The starting design was a 76-residue minibinder that lay against an SRPBCC family protein from Acidobacteriota, mainly through its third helix. The effects described here, like the structures, came from prediction and may not reflect real binding.

Target: MSVDARDEIVIERPRKDVAEVMLEPKYDKLWITGLTNCFPQSPGLMREGLKFERVGTLLGRHYSCQYLVTRSDGESFAEIAADEPFQMKIRYDLAETDGGTAAKIRIQSIGENEYKLPAPALNKAIAEWIAGDLKRLKKRVEDGVD

Starting design: GEGDEDLSPEEKAEKRAERREHIAEGKALLAKGPDADRAELEELAADMRKLMSFPGNKALYDEYHDTHVLIAALLQ

Modelled complex:
């Protein structure tokens, strides 16, 4: 069993503008599917050691998940770890392009988890959620947070 | 919900004033640091969490959210 889902989009803004939304946890509720709020343990852009809680509703049920930023430069990438419901790594990448910024999200299951997932169907669903999240991120960055 | 779009102009103004009052209270408690009363911190953090929404004003949201985060950190 494994999950490895990814997608990317071109956002027609400088990388700095994308990072100021995508790598800022307090704005997660504006673009991530199903999120009600995000509560980091300290303010500011993602950086190594930052813990944050994402709270939301999925399929009519409340959820709360804990995350740890394991690596980030605050401008071009972040790696985020979570342990529930299974061990996963979330990777954000931002690359400058001629048309703006290529924003990429990858979610991978990791470790020797015994969590039973029908991986092809789940992988497809997660990829579709990523695509929707990236579309909303693009709109928020291009239109402005306000 | 998570937004203010269903509120009358008067209700929106009341919510904005309440958020600004919470920010002022939070900054006063933060200035006390370890001397801040724990019951006051707990009550304010809970109240701010309940009113945590995006009001269409980035500056107000940023200040409100950041103040709540710092207040919650003192309770750790």
């Amino acid at each position: 069993m494994s999950v490895d889902a990814r997608d990317e989009i071109v956002i027609e803004r400088p990388r700095k503008d994308v990072a100021e939304v995508m790598l800022e946890p307090k704005y997660d509720k504006l673009w991530i599917t199903g999120l009600t709020n995000c509560f980091p343990q300290s303010p500011g852009l993602m950086r190594e050691g930052l813990k944050f809680e994402r709270v939301g509703t999925l399929l009519g049920r409340h959820y709360s998940c804990q995350y740890l930023v394991t690596r980030s430069d605050g401008e071009s990438f972040a790696e985020i770890a979570a342990d529930e419901p299974f061990q996963m790594k979330i990777r954000y990448d931002l690359a400058e392009t001629d048309g703006g910024t290529a924003a990429k999200i990858r979610i991978q299951s990791i470790g020797e988890n015994e969590y039973k997932l029908p991986a092809p169907a789940l992988n497809k669903a997660i990829a579709e959620w990523i695509a929707g999240d990236l579309k909303r991120l693009k709109k928020r960055v291009e239109d402005g947070v306000d | 919900g998570e937004g203010d779009e269903d509120l009358s102009p008067e209700e929106k103004a009341e919510k904005r004033a309440e958020r600004r009052e919470h920010i002022a209270e939070g900054k006063a408690l933060l200035a006390k640091g370890p001397d801040a009363d724990r019951a006051e911190l707990e009550e304010l953090a809970a109240d701010m969490r309940k009113l945590m929404s995006f009001p269409g004003n980035k500056a107000l949201y940023d200040e409100y959210h950041d103040t709540h985060v710092l207040i919650a950190a003192l309770l750790q």

In binder helix 3, K58, Y61, D62, H65 and D66 gathered around target K26 and Y27, while H68, V69 and L70 lay along target residues between F39 and P43. From helix 2, R49 and M52 rested on target F39, and R49 paired with target E53. Binder loop residue F54 covered target L30 and V145.

## Mutant 1

The substitutions were P to W at position 55, H to A at 65 and A to F at 73. Loop residue P55 had no stable contact, H65 touched target K26 and P40 and hydrogen-bonded to the C38 backbone, and A73 grazed Q41. The binder's predicted hold was much weaker. No reliable pose emerged, leaving the cause open.

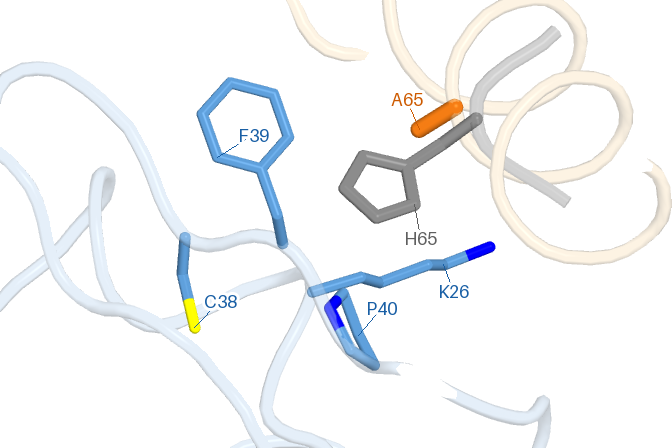
H to A at 65 beside target K26, C38, F39 and P40, with the old side chain gray, the new orange and the target blue. Throughout, dashed lines are the polar contacts of just the one model drawn; some don't hold up in repeat predictions, and the text doesn't count them.

## Mutant 2

This mutant combined P to W at position 55 and A to F at 73 with A to M at 72, a helix 3 site without lasting contact. On this prediction, the substitutions would strengthen binding, and the mutant became the working design.

W55 lay against target Y27, L30 and V145, displacing binder F54 from the latter two, while F73 met target S42 and M72 stayed free. Binder E2 reached target L30, and S53 gained a backbone hydrogen bond to K29. The broad tryptophan ring plausibly covered the nonpolar patch well, though its contribution was not isolated.

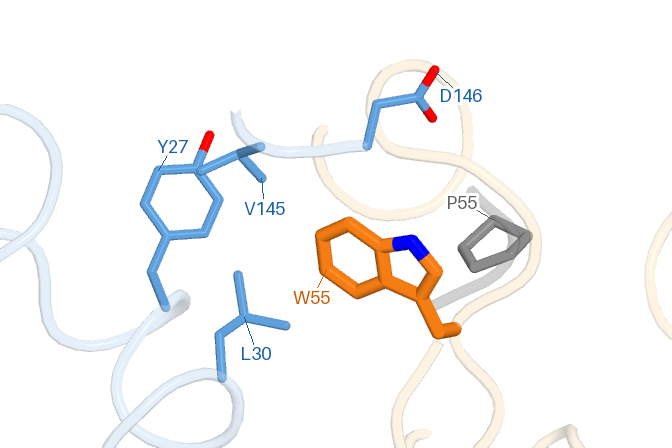
P to W at 55 with target Y27, L30, V145 and D146.

## Mutant 3

F became D at position 54, Y became N at 61 and L became V at 70. Y61 had rested on target K26 and K29 and hydrogen-bonded to the K26 backbone; F54 and L70 only brushed the target. Against the working design, this was a far weaker predicted binder, with no dependable placement. Asparagine probably lacked tyrosine's reach and surface.

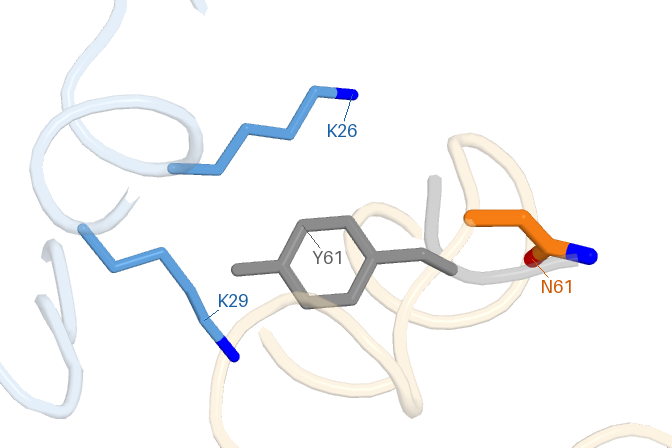
Y to N at 61, overlaid on the earlier pose, with target K26 and K29.

## Mutant 4

The substitutions were M to R at position 52, S to L at 53 and D to N at 62. M52 had covered target N37 and F39, and the backbones of M52 and S53 bonded to K29. D62 formed a salt bridge with target K26 and a hydrogen bond with Y27. The modelled hold weakened sharply, and the pose was uncertain. Neutralizing D62 may have cost the attraction to K26.

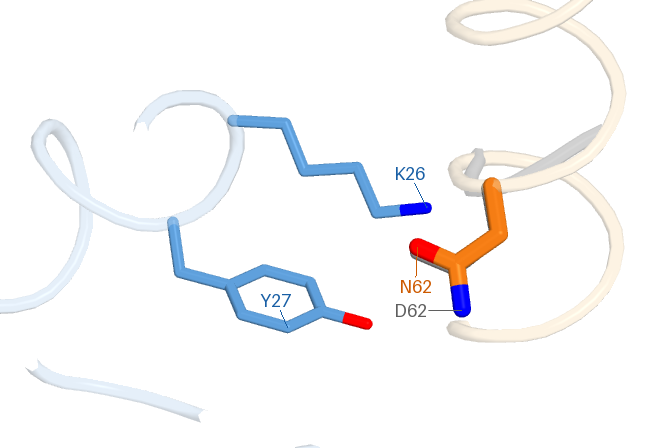
D to N at 62, overlaid on the earlier pose, with target K26 and Y27.

## Mutant 5

E became A at position 2, S became Y at 53 and D became Q at 66. Binder E2 and D66 had formed salt bridges with target R140 and K26, respectively, and S53 bonded to K29. These substitutions were predicted to weaken binding greatly. No placement was trustworthy, but losing both acidic partners was a plausible cause.

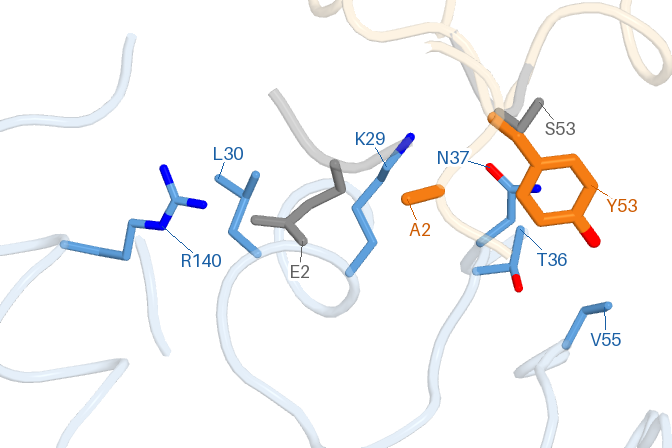
E to A at 2 and S to Y at 53, overlaid on the earlier pose, with target residues including K29, L30 and R140.

## Mutant 6

The substitutions were M to L at position 52, S to H at 53 and D to L at 62, where the old residues met target F39, K29 and the K26–Y27 pair, respectively. The mutant was a much poorer predicted binder than the working design and had no settled pose. Leucine at 62 could supply neither of aspartate's polar interactions, which may have mattered.

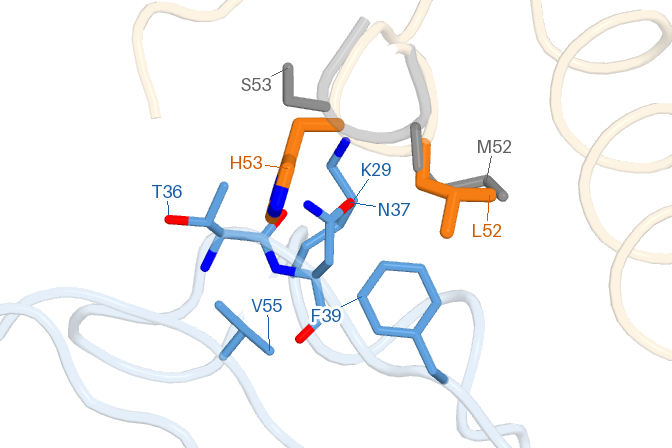
S to H at 53 and M to L at 52, overlaid on the earlier pose, with target residues including K29, N37 and F39.

## Mutant 7

F became M at position 54, K became D at 58 and L became E at 70. K58 had hydrogen-bonded to target Y27 and touched V145 and D146, while the others were peripheral. The computed hold fell steeply. M54 and D58 made no lasting contact, E70 still skimmed target P43, and binder E2 and S53 lost their links. Target D146 may have repelled the new aspartate.

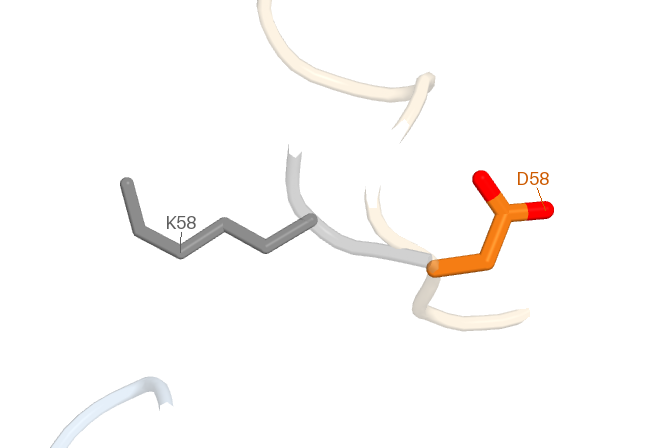
K to D at 58, with the old binder overlaid on the new pose and no target residue close enough to draw.

## Mutant 8

The substitutions were S to L at position 53, K to H at 58 and H to A at 68, residues that had met target K29, Y27 and F39, respectively. On this prediction, binding would be far weaker. L53 settled on target T36, F39 and V55, but H58 and A68 lost contact. Binder M52, Y61 and H65 now bonded to target N37, suggesting that the binder had slid.

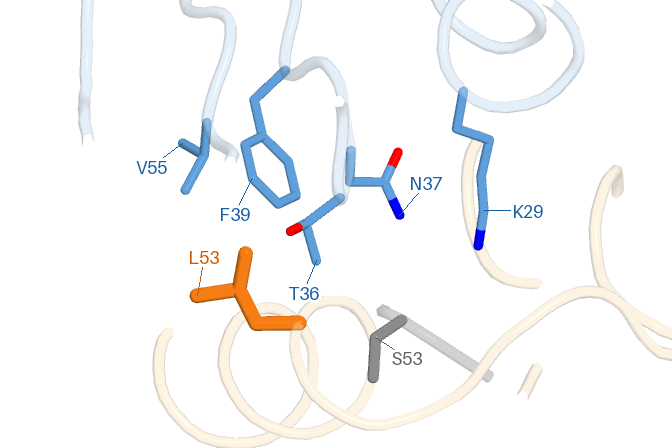
S to L at 53 with target K29, T36, N37, F39 and V55.

## Mutant 9

E became L at position 2, S became R at 53 and Y became F at 61. The old residues had bonded to target R140, K29 and the K26 backbone, respectively. Predicted binding was far below the working design's, and no clear pose formed. Phenylalanine lacked the hydrogen-bonding hydroxyl, and R53 may have clashed in charge with target K29.

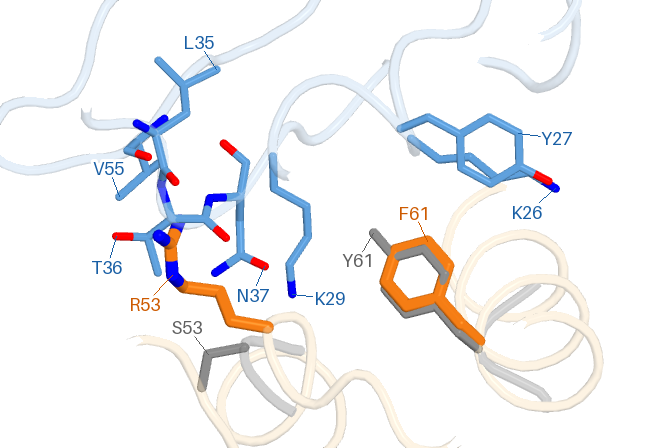
Y to F at 61 and S to R at 53, overlaid on the earlier pose, with target residues including K26, Y27 and K29.

## Mutant 10

The substitutions were D to Y at position 62, H to R at 68 and Q to R at 76. D62 had engaged target K26 and Y27, H68 lay on F39, and terminal Q76 brushed Q41. The expected hold was much weaker, with the placement unresolved. Trading an acid for a bulky ring probably suited target K26 poorly.

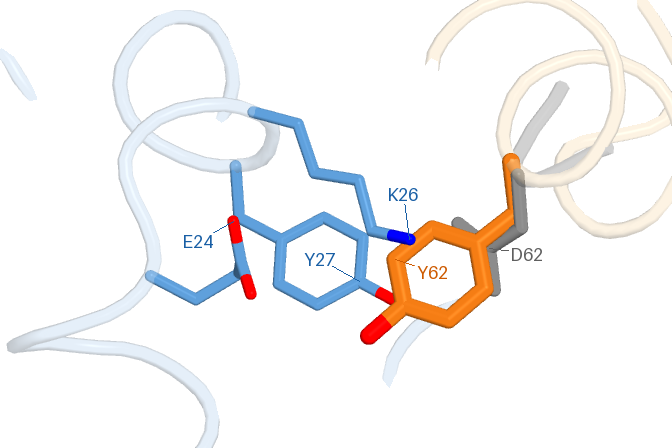
D to Y at 62, overlaid on the earlier pose, with target E24, K26 and Y27.

## Mutant 11

R became K at position 19, K became A at 32 and H became A at 65. The first two sat in helix 1 without stable target contacts; H65 touched target K26, C38 and P40. The prediction was for stronger binding, and this became the working design.

A65 touched only target K26, while binder V69 gained Q41 and F73 gained P43, although W55 left Y27. A smaller residue may have let helix 3 settle closer. However, mutant 1 also carried A65, so any benefit appeared to depend on the accompanying substitutions.

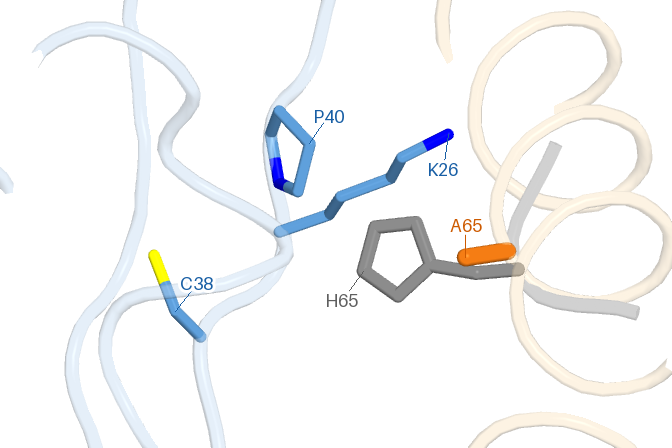
H to A at 65 with target K26, C38 and P40.

## Mutant 12

The substitutions were M to F at position 52, A to L at 65 and H to Y at 68. M52 had lain on target N37 and F39, A65 on K26, and H68 on F39. This was a far weaker modelled binder than the working design. Most contacts survived, but F52 missed target N37 and binder D62 stopped packing against Y27. These small losses did not readily explain the drop.

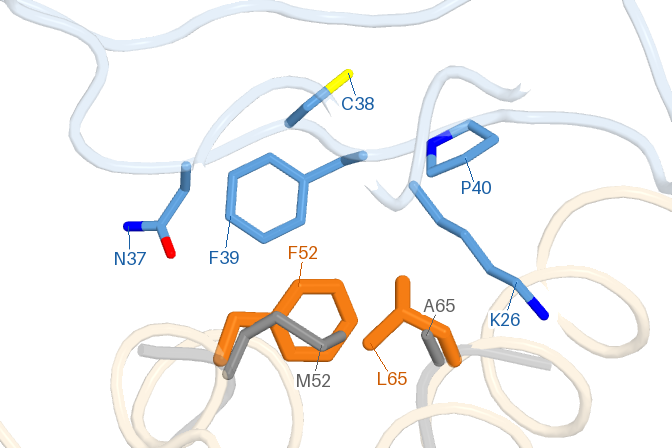
M to F at 52 and A to L at 65 with target residues including K26, N37 and F39.

## Mutant 13

R became A at position 49, D became S at 62 and D became N at 66. R49 had formed a salt bridge with target E53, and both aspartates with K26. The predicted hold dropped greatly, and no credible pose remained. Removing these charge pairs together was the likely reason.

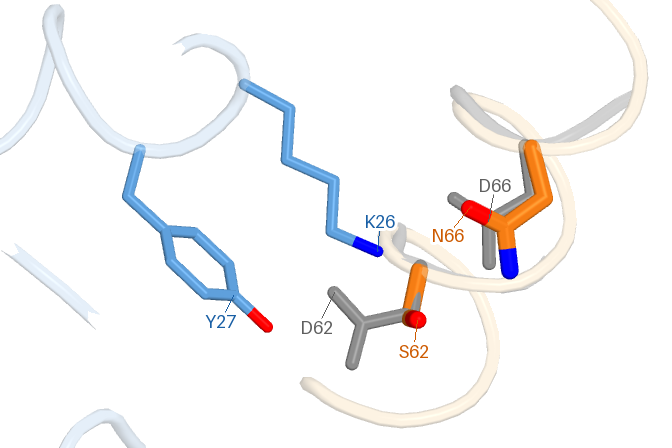
D to N at 66 and D to S at 62, overlaid on the earlier pose, with target K26 and Y27.

## Mutant 14

The substitutions were W to Q at position 55, V to I at 69 and I to V at 71. W55 had covered target L30 and V145, V69 spanned P40 to P43, and I71 had no regular partner. On this prediction, binding would weaken greatly. Q55 only skimmed the target, I69 traded Q41 for K26, and binder D62 lost its salt bridge. Polar glutamine probably covered the nonpolar patch poorly.

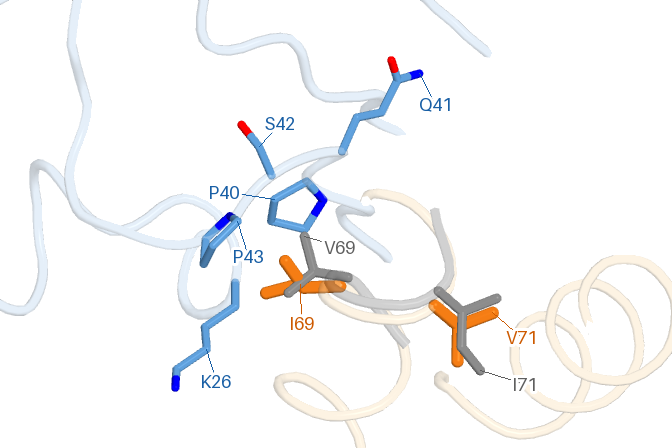
V to I at 69 and I to V at 71 with target K26 and P40 through P43.

## Mutant 15

R became Q at position 49, K became R at 58 and D became R at 66. The old residues had bonded to target E53, Y27 and K26, respectively. The mutant was a much weaker predicted binder than the working design and lacked a reliable pose. R66 presumably turned attraction to target K26 into repulsion.

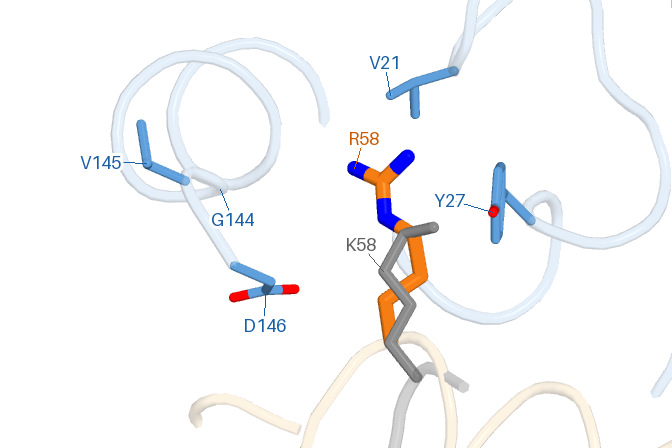
K to R at 58 with target residues including Y27, V145 and D146.

## Mutant 16

The substitutions were W to Y at position 55, K to T at 58 and L to F at 70. W55 had rested on target L30 and V145, K58 met Y27 and V145, and L70 grazed P43. The computed hold was far weaker. T58 bonded to the target D146 backbone and F70 met P43, but Y55 lost contact, and binder Y61 no longer lay against K26 or Y27. The new contacts apparently could not offset these losses.

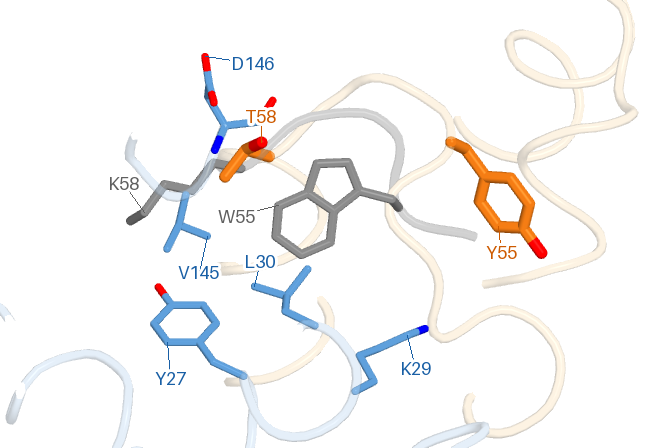
K to T at 58 and W to Y at 55 with target residues including Y27, L30, V145 and D146.

## What the predictions favored

The best design was mutant 11, which carried K19, A32, W55, A65, M72 and F73. It had a confidently modelled interface and was predicted to bind far better than the start.

Final design: GEGDEDLSPEEKAEKRAEKREHIAEGKALLAAGPDADRAELEELAADMRKLMSFWGNKALYDEYADTHVLIMFLLQ

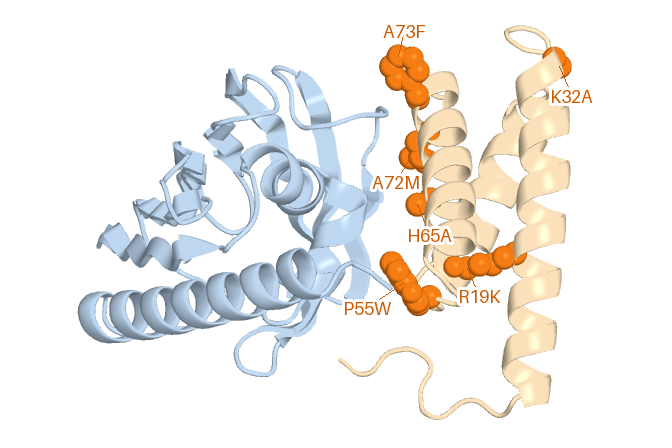
The final complex, with the target pale blue, the binder pale orange and side chains differing from the start as orange spheres.

Because substitutions came in groups, single-position preferences remained inferences. The predictions favored binder acids at 62 and 66 facing target K26, a hydroxyl-bearing aromatic at 61, and a long lysine at 58 reaching Y27. They favored tryptophan at 55 over target L30 and V145, and arginine at 49 paired with target E53. Flexible M52 and the H68 ring covered target F39, while nonpolar V69 and F73 followed its P40–P43 stretch. Alanine at 65 suited the final context.

The changes to avoid, on these predictions, were neutralizing or reversing the paired charges, enlarging S53 beside target K29, and replacing W55 or Y61 with smaller side chains.